# Tuning a helical minibinder against a bacterial MaoC-like protein

The starting design was a 90-residue helical minibinder, modelled against a bacterial MaoC-like domain-containing protein.

Target: MSNEVTLEELKTYEGKDLTPTDWFVIDQERIDRFADCTDDHQYIHVDPERMKDSEYGATIGHGFLSLSLMAGHGPPDFPELKGCLLSLNYGLDKVRFLNPVKVNSKVRYHTKILSVREKSPGHILLKTLKTMEIEGEEKPAFVAEALGMAVLA

Starting binder: MKKVSDETIDRLVDEYQAERAPEALEEIIEELGDDALEIYAVFAFLVEKHGLKDREKKRQVLKTAFEKLRNGEVDDPADLVVRLVFEALR

Predicted starting complex, target first:
Amino acid sequence: MSNEVTLEELKTYEGKDLTPTDWFVIDQERIDRFADCTDDHQYIHVDPERMKDSEYGATIGHGFLSLSLMAGHGPPDFPELKGCLLSLNYGLDKVRFLNPVKVNSKVRYHTKILSVREKSPGHILLKTLKTMEIEGEEKPAFVAEALGMAVLA
Amino acid sequence: MKKVSDETIDRLVDEYQAERAPEALEEIIEELGDDALEIYAVFAFLVEKHGLKDREKKRQVLKTAFEKLRNGEVDDPADLVVRLVFEALR
Repeated sequence: MSNEVTLEELKTYEGKDLTPTDWFVIDQERIDRFADCTDDHQYIHVDPERMKDSEYGATIGHGFLSLSLMAGHGPPDFPELKGCLLSLNYGLDKVRFLNPVKVNSKVRYHTKILSVREKSPGHILLKTLKTMEIEGEEKPAFVAEALGMAVLA
Repeated sequence: MKKVSDETIDRLVDEYQAERAPEALEEIIEELGDDALEIYAVFAFLVEKHGLKDREKKRQVLKTAFEKLRNGEVDDPADLVVRLVFEALR
């Protein structure tokens, strides 16, 4: 495919802002399922009645839910590295949760490529700056440095 | 105590078009700590979201934010950047 890039070409993406993801909604059903999956049923996430009296007026999603949804919501224009067999979540260098995500907010991710390097033969470490935007709010939900590992043939 | 370098700020404002721009972010984080990442990330997001193109205004936002951080004058780095970017947009 003409959209594949070599490692040398991928390195020219350092500093580039990729296209934001589509907007999606974090609804109460998703929050409740995440609470079940993580055993985190704190009332701030799962009790709308109690949260009516809070400064938020509604339940808020888990910070880790917002972070975790990156896995299914990638930038549409991320270049495909030629020869890549798989990509793994390698880690996070820094994460700051800045603003709670109220239930039924529309959110999306912004991605900036920060660095691309061959950590060892056939193992490409990709660092990106990830920012979750909340529609209608200027303060993002979080900022993070995400590390991916591409494994080549 | 080091001053925040105008060269580093210029490299960050030029949005990775300047030589060694990715290194500039690592340098400011090393100098000022992880709050500098928060400042830069929120700045970069807001300038793109709102279309702030004026180089001198962008430069002044980052310079002001980083110098306040250096001086211990920042409680919430993201809120500071929001305020400074909106002041620049007026």

The binder's third helix lay across the target's strands, with Leu37, Ala41 and Phe45 facing a surface that included target Leu129, Thr131 and Val143. Binder Asp34, Asp35 and Glu38 formed salt bridges with target Lys94 and Arg96, while the end of that helix and the fifth helix met the target loop spanning Glu137 to Pro140.

All structures and binding outcomes here were computed, not measured. Each step altered the parent, meaning the best design up to that point.

## 1. Positions 30, 41 and 87

With Glu30 to Asp, Ala41 to Met and Glu87 to Arg, the modelled interface deteriorated. Only position 41 contacted the target. Methionine kept alanine's partners, Leu129 and Val143, and reached Ala144, but binder Asp34 and Asp79 lost their salt bridges. The extra bulk may have displaced the third helix.

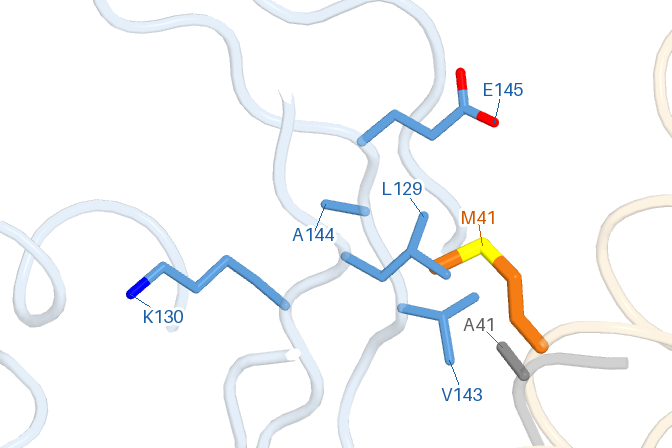
Ala41 to Met near target Leu129, Val143 and Ala144, with the old side chain gray, the new one orange and target residues blue. In every panel, a dashed line is a polar contact in that particular model; the text follows the consensus of the predictions, so the two can differ.

## 2. Positions 29 and 37

Ile29 to Val and Leu37 to Trp together were predicted to be advantageous. Position 29, in the second helix, only grazed the target either way. Leu37 had rested against target Lys94 and Glu145; tryptophan also covered Arg96, Val143 and Ala144 and hydrogen-bonded to Glu145. Its broad ring and polar NH plausibly suited this partly charged surface. Both substitutions were carried forward.

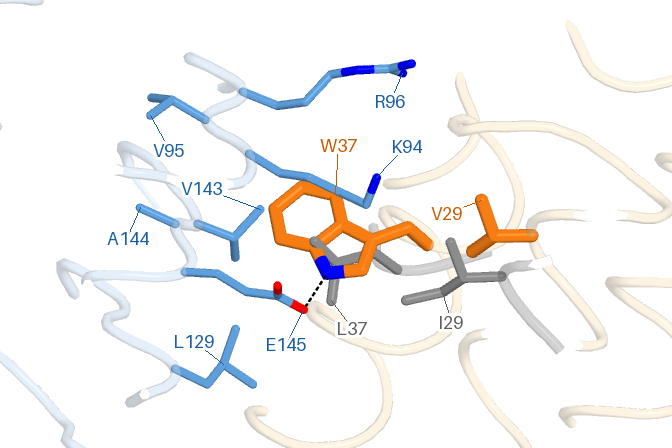
Leu37 to Trp and Ile29 to Val, with target Lys94, Arg96, Val143 and Glu145.

## 3. Position 86

Phe86 to Tyr, in the fifth helix, was predicted to be tolerated, scoring about level with the parent. Phenylalanine had leaned on target Glu138, whereas tyrosine made no lasting contact, suggesting that this contact mattered little. The parent was retained.

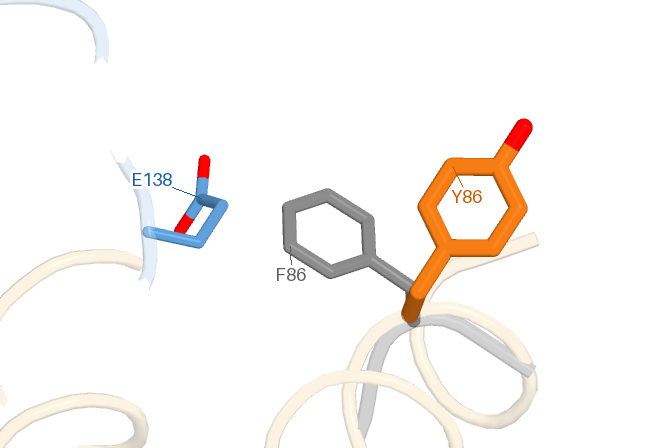
Phe86 to Tyr beside target Glu138.

## 4. Positions 38, 42 and 86

The predicted effect of Glu38 to Asp, Val42 to Ala and Phe86 to Trp was strongly negative. The binder could no longer be placed reliably, so its new contacts were unknown. In the parent, Glu38 had engaged target Arg96 and Leu98, and Val42 had met Pro140. Shortening both may have undercut the third helix.

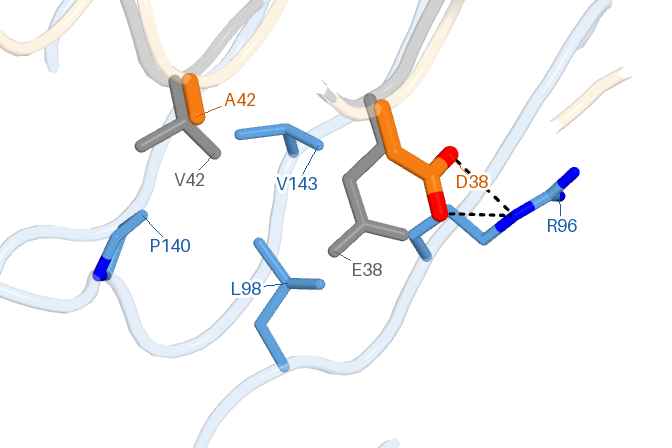
Glu38 to Asp and Val42 to Ala, with target Arg96, Leu98 and Pro140.

## 5. Positions 18, 46 and 86

Ala18 to Ile, Leu46 to Met and Phe86 to Tyr scored below the parent. Position 18, in the first helix, still touched target Glu14. Methionine only brushed target Glu138, where leucine had fitted closely, although Tyr86 now hydrogen-bonded to that glutamate. Since tyrosine alone had been tolerated, the other substitutions were likelier causes.

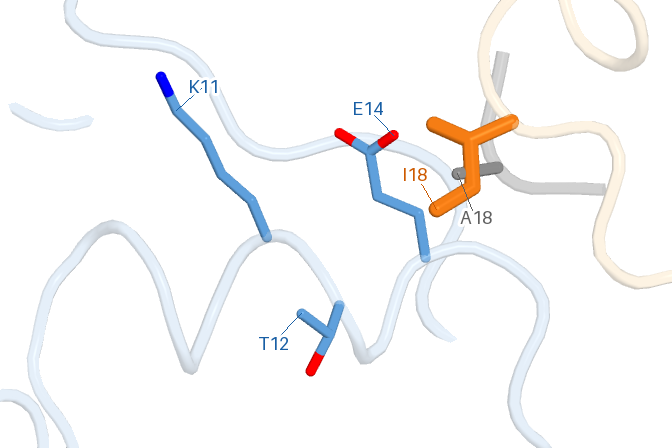
Ala18 to Ile near target Lys11, Thr12 and Glu14.

## 6. Positions 25, 49 and 82

The modelled interface deteriorated sharply with Leu25 to Tyr, Lys49 to Arg and Val82 to Trp. Position 25 stayed marginal. Arg49, late in the third helix, preserved salt bridges to target Glu133 and Glu138 but lost lysine's hydrogen bond to the Glu137 backbone. Trp82 lost valine's contact with target Lys139, as did the salt bridge from binder Asp79. Larger side chains may have fitted this loop poorly.

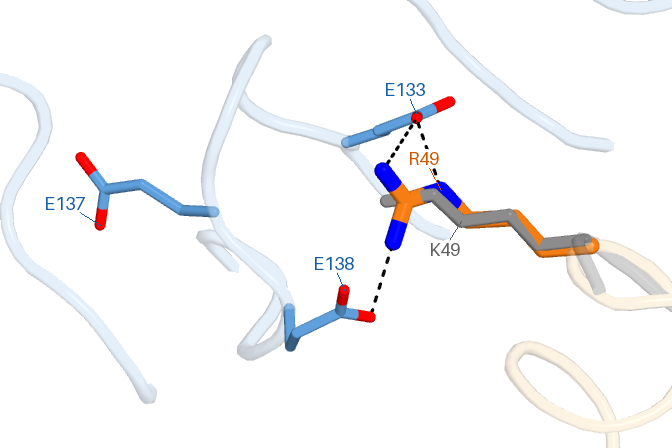
Lys49 to Arg among target Glu133, Glu137 and Glu138.

## 7. Position 38

On its own, Glu38 to Asp was predicted to be highly damaging. Aspartate still formed the salt bridge with target Arg96 but no longer reached Leu98. Glutamate's extra methylene apparently mattered beyond its charge, and its loss could also help explain step 4.

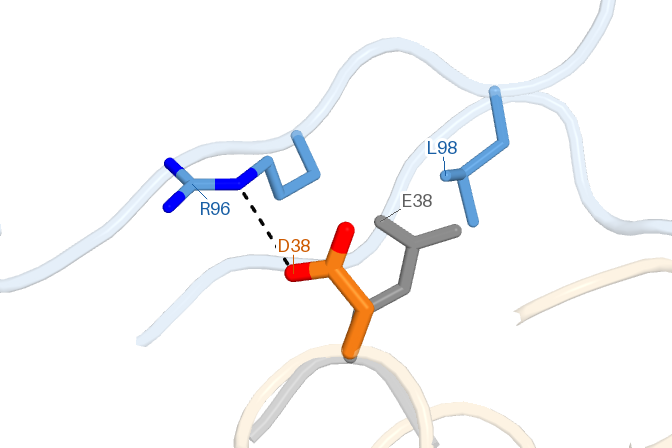
Glu38 to Asp beside target Arg96 and Leu98.

## 8. Position 19

Glu19 to Gly, in the loop after the first helix, had a positive predicted effect. Glutamate had skimmed target Glu14; glycine lightly touched Glu14, Gly15 and Lys16. Removing a negative charge near an acidic residue, or freeing the backbone, may have helped, though such faint contacts settled little. This design became the parent.

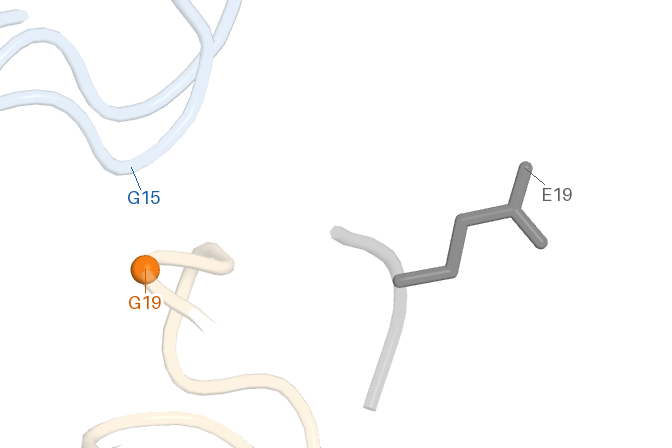
Glu19 to Gly near target Gly15, with the old binder superimposed on the new pose.

## 9. Positions 42 and 82

Val42 to Lys with Val82 to Ile scored far below the parent. Lys42 still met target Pro140 and added a hydrogen bond to the Glu138 backbone, while Ile82 touched Lys139 as well as Glu138. Those gains did not explain the result. One possibility was the cost of confining a charge where nonpolar valine had sat.

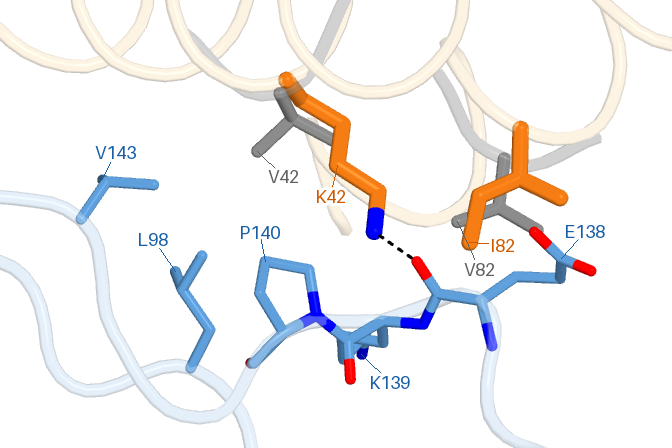
Val42 to Lys and Val82 to Ile around target Glu138, Lys139 and Pro140.

## 10. Positions 34, 45 and 78

Asp34 to Glu, Phe45 to Met and Ala78 to Lys had a negative predicted effect. Glu34 gained a salt bridge to target Lys94, and Met45 kept phenylalanine's partners. Lys78, in the fifth helix, hydrogen-bonded to the target's Leu98 backbone, but binder Asp76 lost its salt bridge to target Lys139. Either the added positive charge there or the missing aromatic ring could have been responsible.

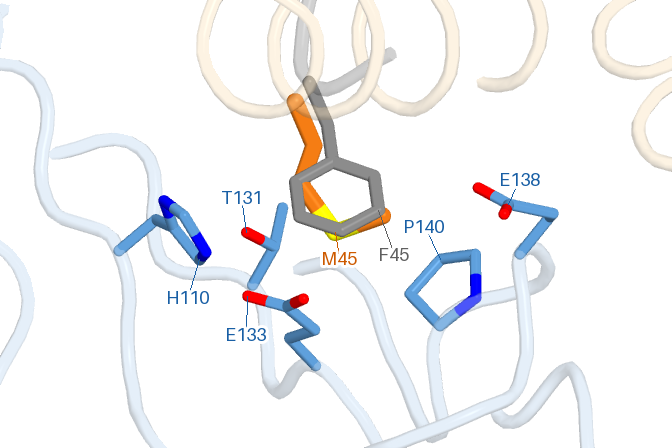
Phe45 to Met against target His110, Thr131, Glu133 and Pro140.

## 11. Position 45

With Phe45 to Lys alone, the modelled interface deteriorated markedly. Lysine still touched target His110 and Thr131 and formed a salt bridge with Glu133, but lost Pro140. An ion pair was apparently a poor exchange for a flat ring spanning the strands and loop.

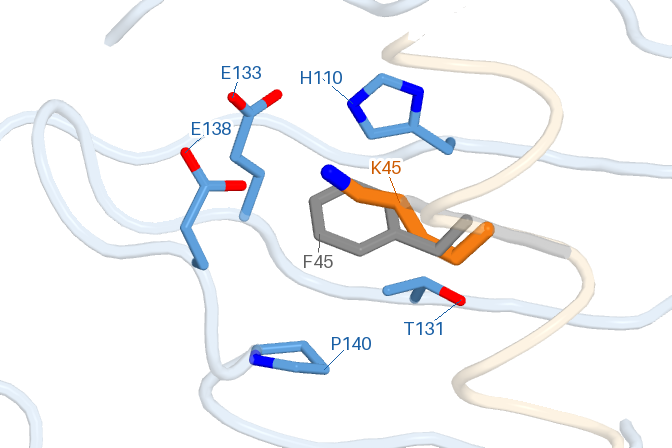
Phe45 to Lys with target His110, Thr131, Glu133 and Pro140.

## 12. Positions 34 and 37

Combining Asp34 to Glu with Trp37 to Lys was predicted to be severely damaging. Neither new residue held a consistent contact with the target. Glu34 had reached target Lys94 in step 10, so suspicion fell on lysine, which removed the broad ring and brought positive charge toward target Lys94 and Arg96.

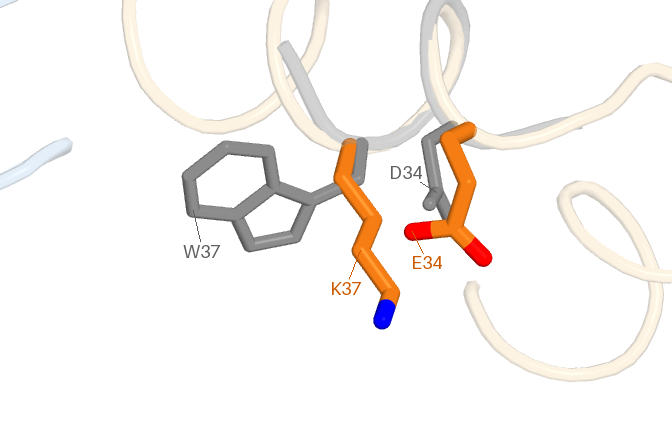
Trp37 to Lys and Asp34 to Glu, with the old binder superimposed on the new pose and no target residue near enough to draw.

## 13. Positions 46, 48 and 86

Leu46 to Tyr, Glu48 to Gln and Phe86 to Leu scored far below the parent. Gln48 removed a like-charge pairing with target Asp17, Tyr46 stayed against target Glu138, and Leu86 only grazed it. However, binder Lys49 and His50 lost their polar bonds to Glu138, and Val42 left target Pro140. The bulkier tyrosine may have disturbed the fit to this loop.

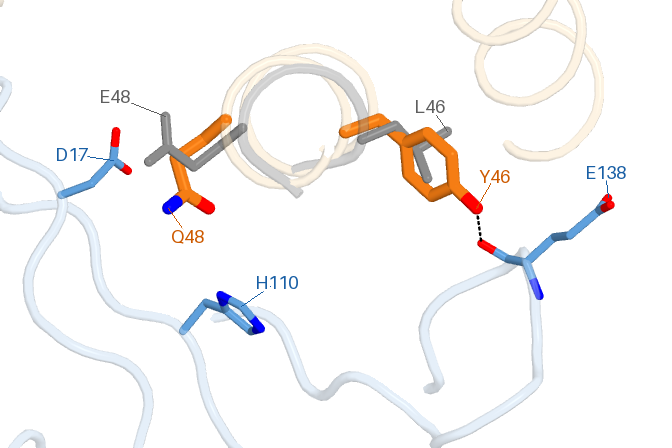
Glu48 to Gln and Leu46 to Tyr, with target Asp17, His110 and Glu138.

## 14. Positions 16, 21 and 45

The modelled interface improved with Tyr16 to Leu, Ala21 to Pro and Phe45 to Tyr. Position 16 remained at the fringe, near target Lys112. Pro21 kept alanine's contact with target Leu114 and added Glu14 and Gly15, perhaps stiffening its own loop. Tyr45 preserved the ring's contacts, and binder Glu48 gained a hydrogen bond to target His110. No substitution could be credited individually, and all three were carried forward.

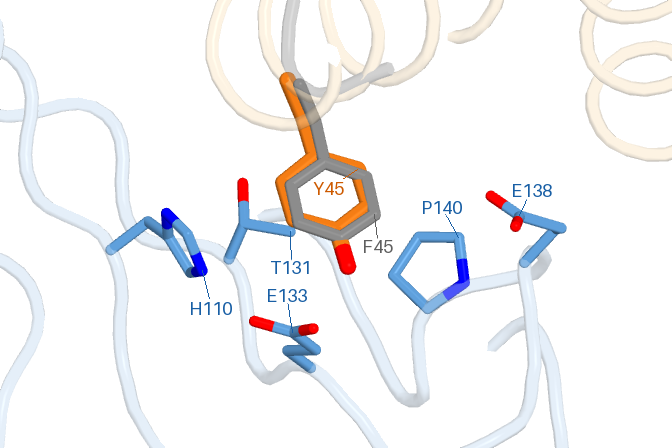
Phe45 to Tyr against target His110, Thr131, Glu133 and Pro140.

## 15. Positions 16 and 48

Leu16 to Glu and Glu48 to Tyr left the modelled interface essentially unchanged. Glu16 made no regular contact. Tyr48 gave up the hydrogen bond to target His110 but lay against Asp17, Pro20 and His110, possibly an even trade. The parent stayed.

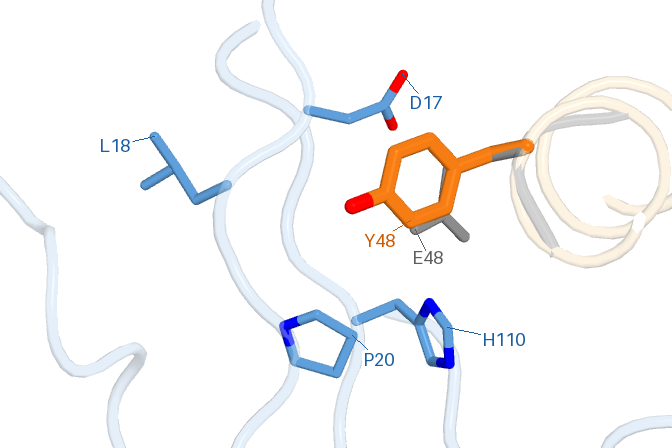
Glu48 to Tyr near target Asp17, Pro20 and His110.

## The resulting design

The best design came from step 14 and carried Leu16, Gly19, Pro21, Val29, Trp37 and Tyr45. It scored far above the start, with a confidently predicted interface.

Final binder: MKKVSDETIDRLVDELQAGRPPEALEEIVEELGDDAWEIYAVFAYLVEKHGLKDREKKRQVLKTAFEKLRNGEVDDPADLVVRLVFEALR

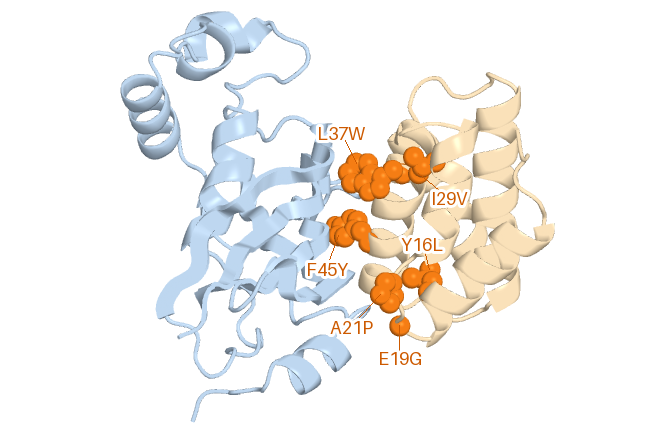
The final complex, with the target pale blue, the binder pale orange and side chains that differ from the start as orange spheres.

## What this target wants

The predictions favored an interface carried by the binder's third helix, with aromatics at two sites: tryptophan at 37 over target Lys94, Arg96, Val143 and Glu145, and tyrosine or phenylalanine at 45 between target His110 and Pro140. Position 38 needed glutamate's length as well as its charge.

The better-scoring designs also kept compact, nonpolar Ala41, Val42, Ala78 and Val82, and held the target loop through Lys49, His50, Asp76 and Asp79, although these positions were never varied singly. Glycine was favored at 19, and proline at 21 accompanied a further gain.

The predictions argued most clearly against aspartate at 38 and lysine at 45, and more tentatively against lysine at 37 or 42 and extra bulk beside the target loop. A new salt bridge or hydrogen bond was no guarantee of better predicted binding.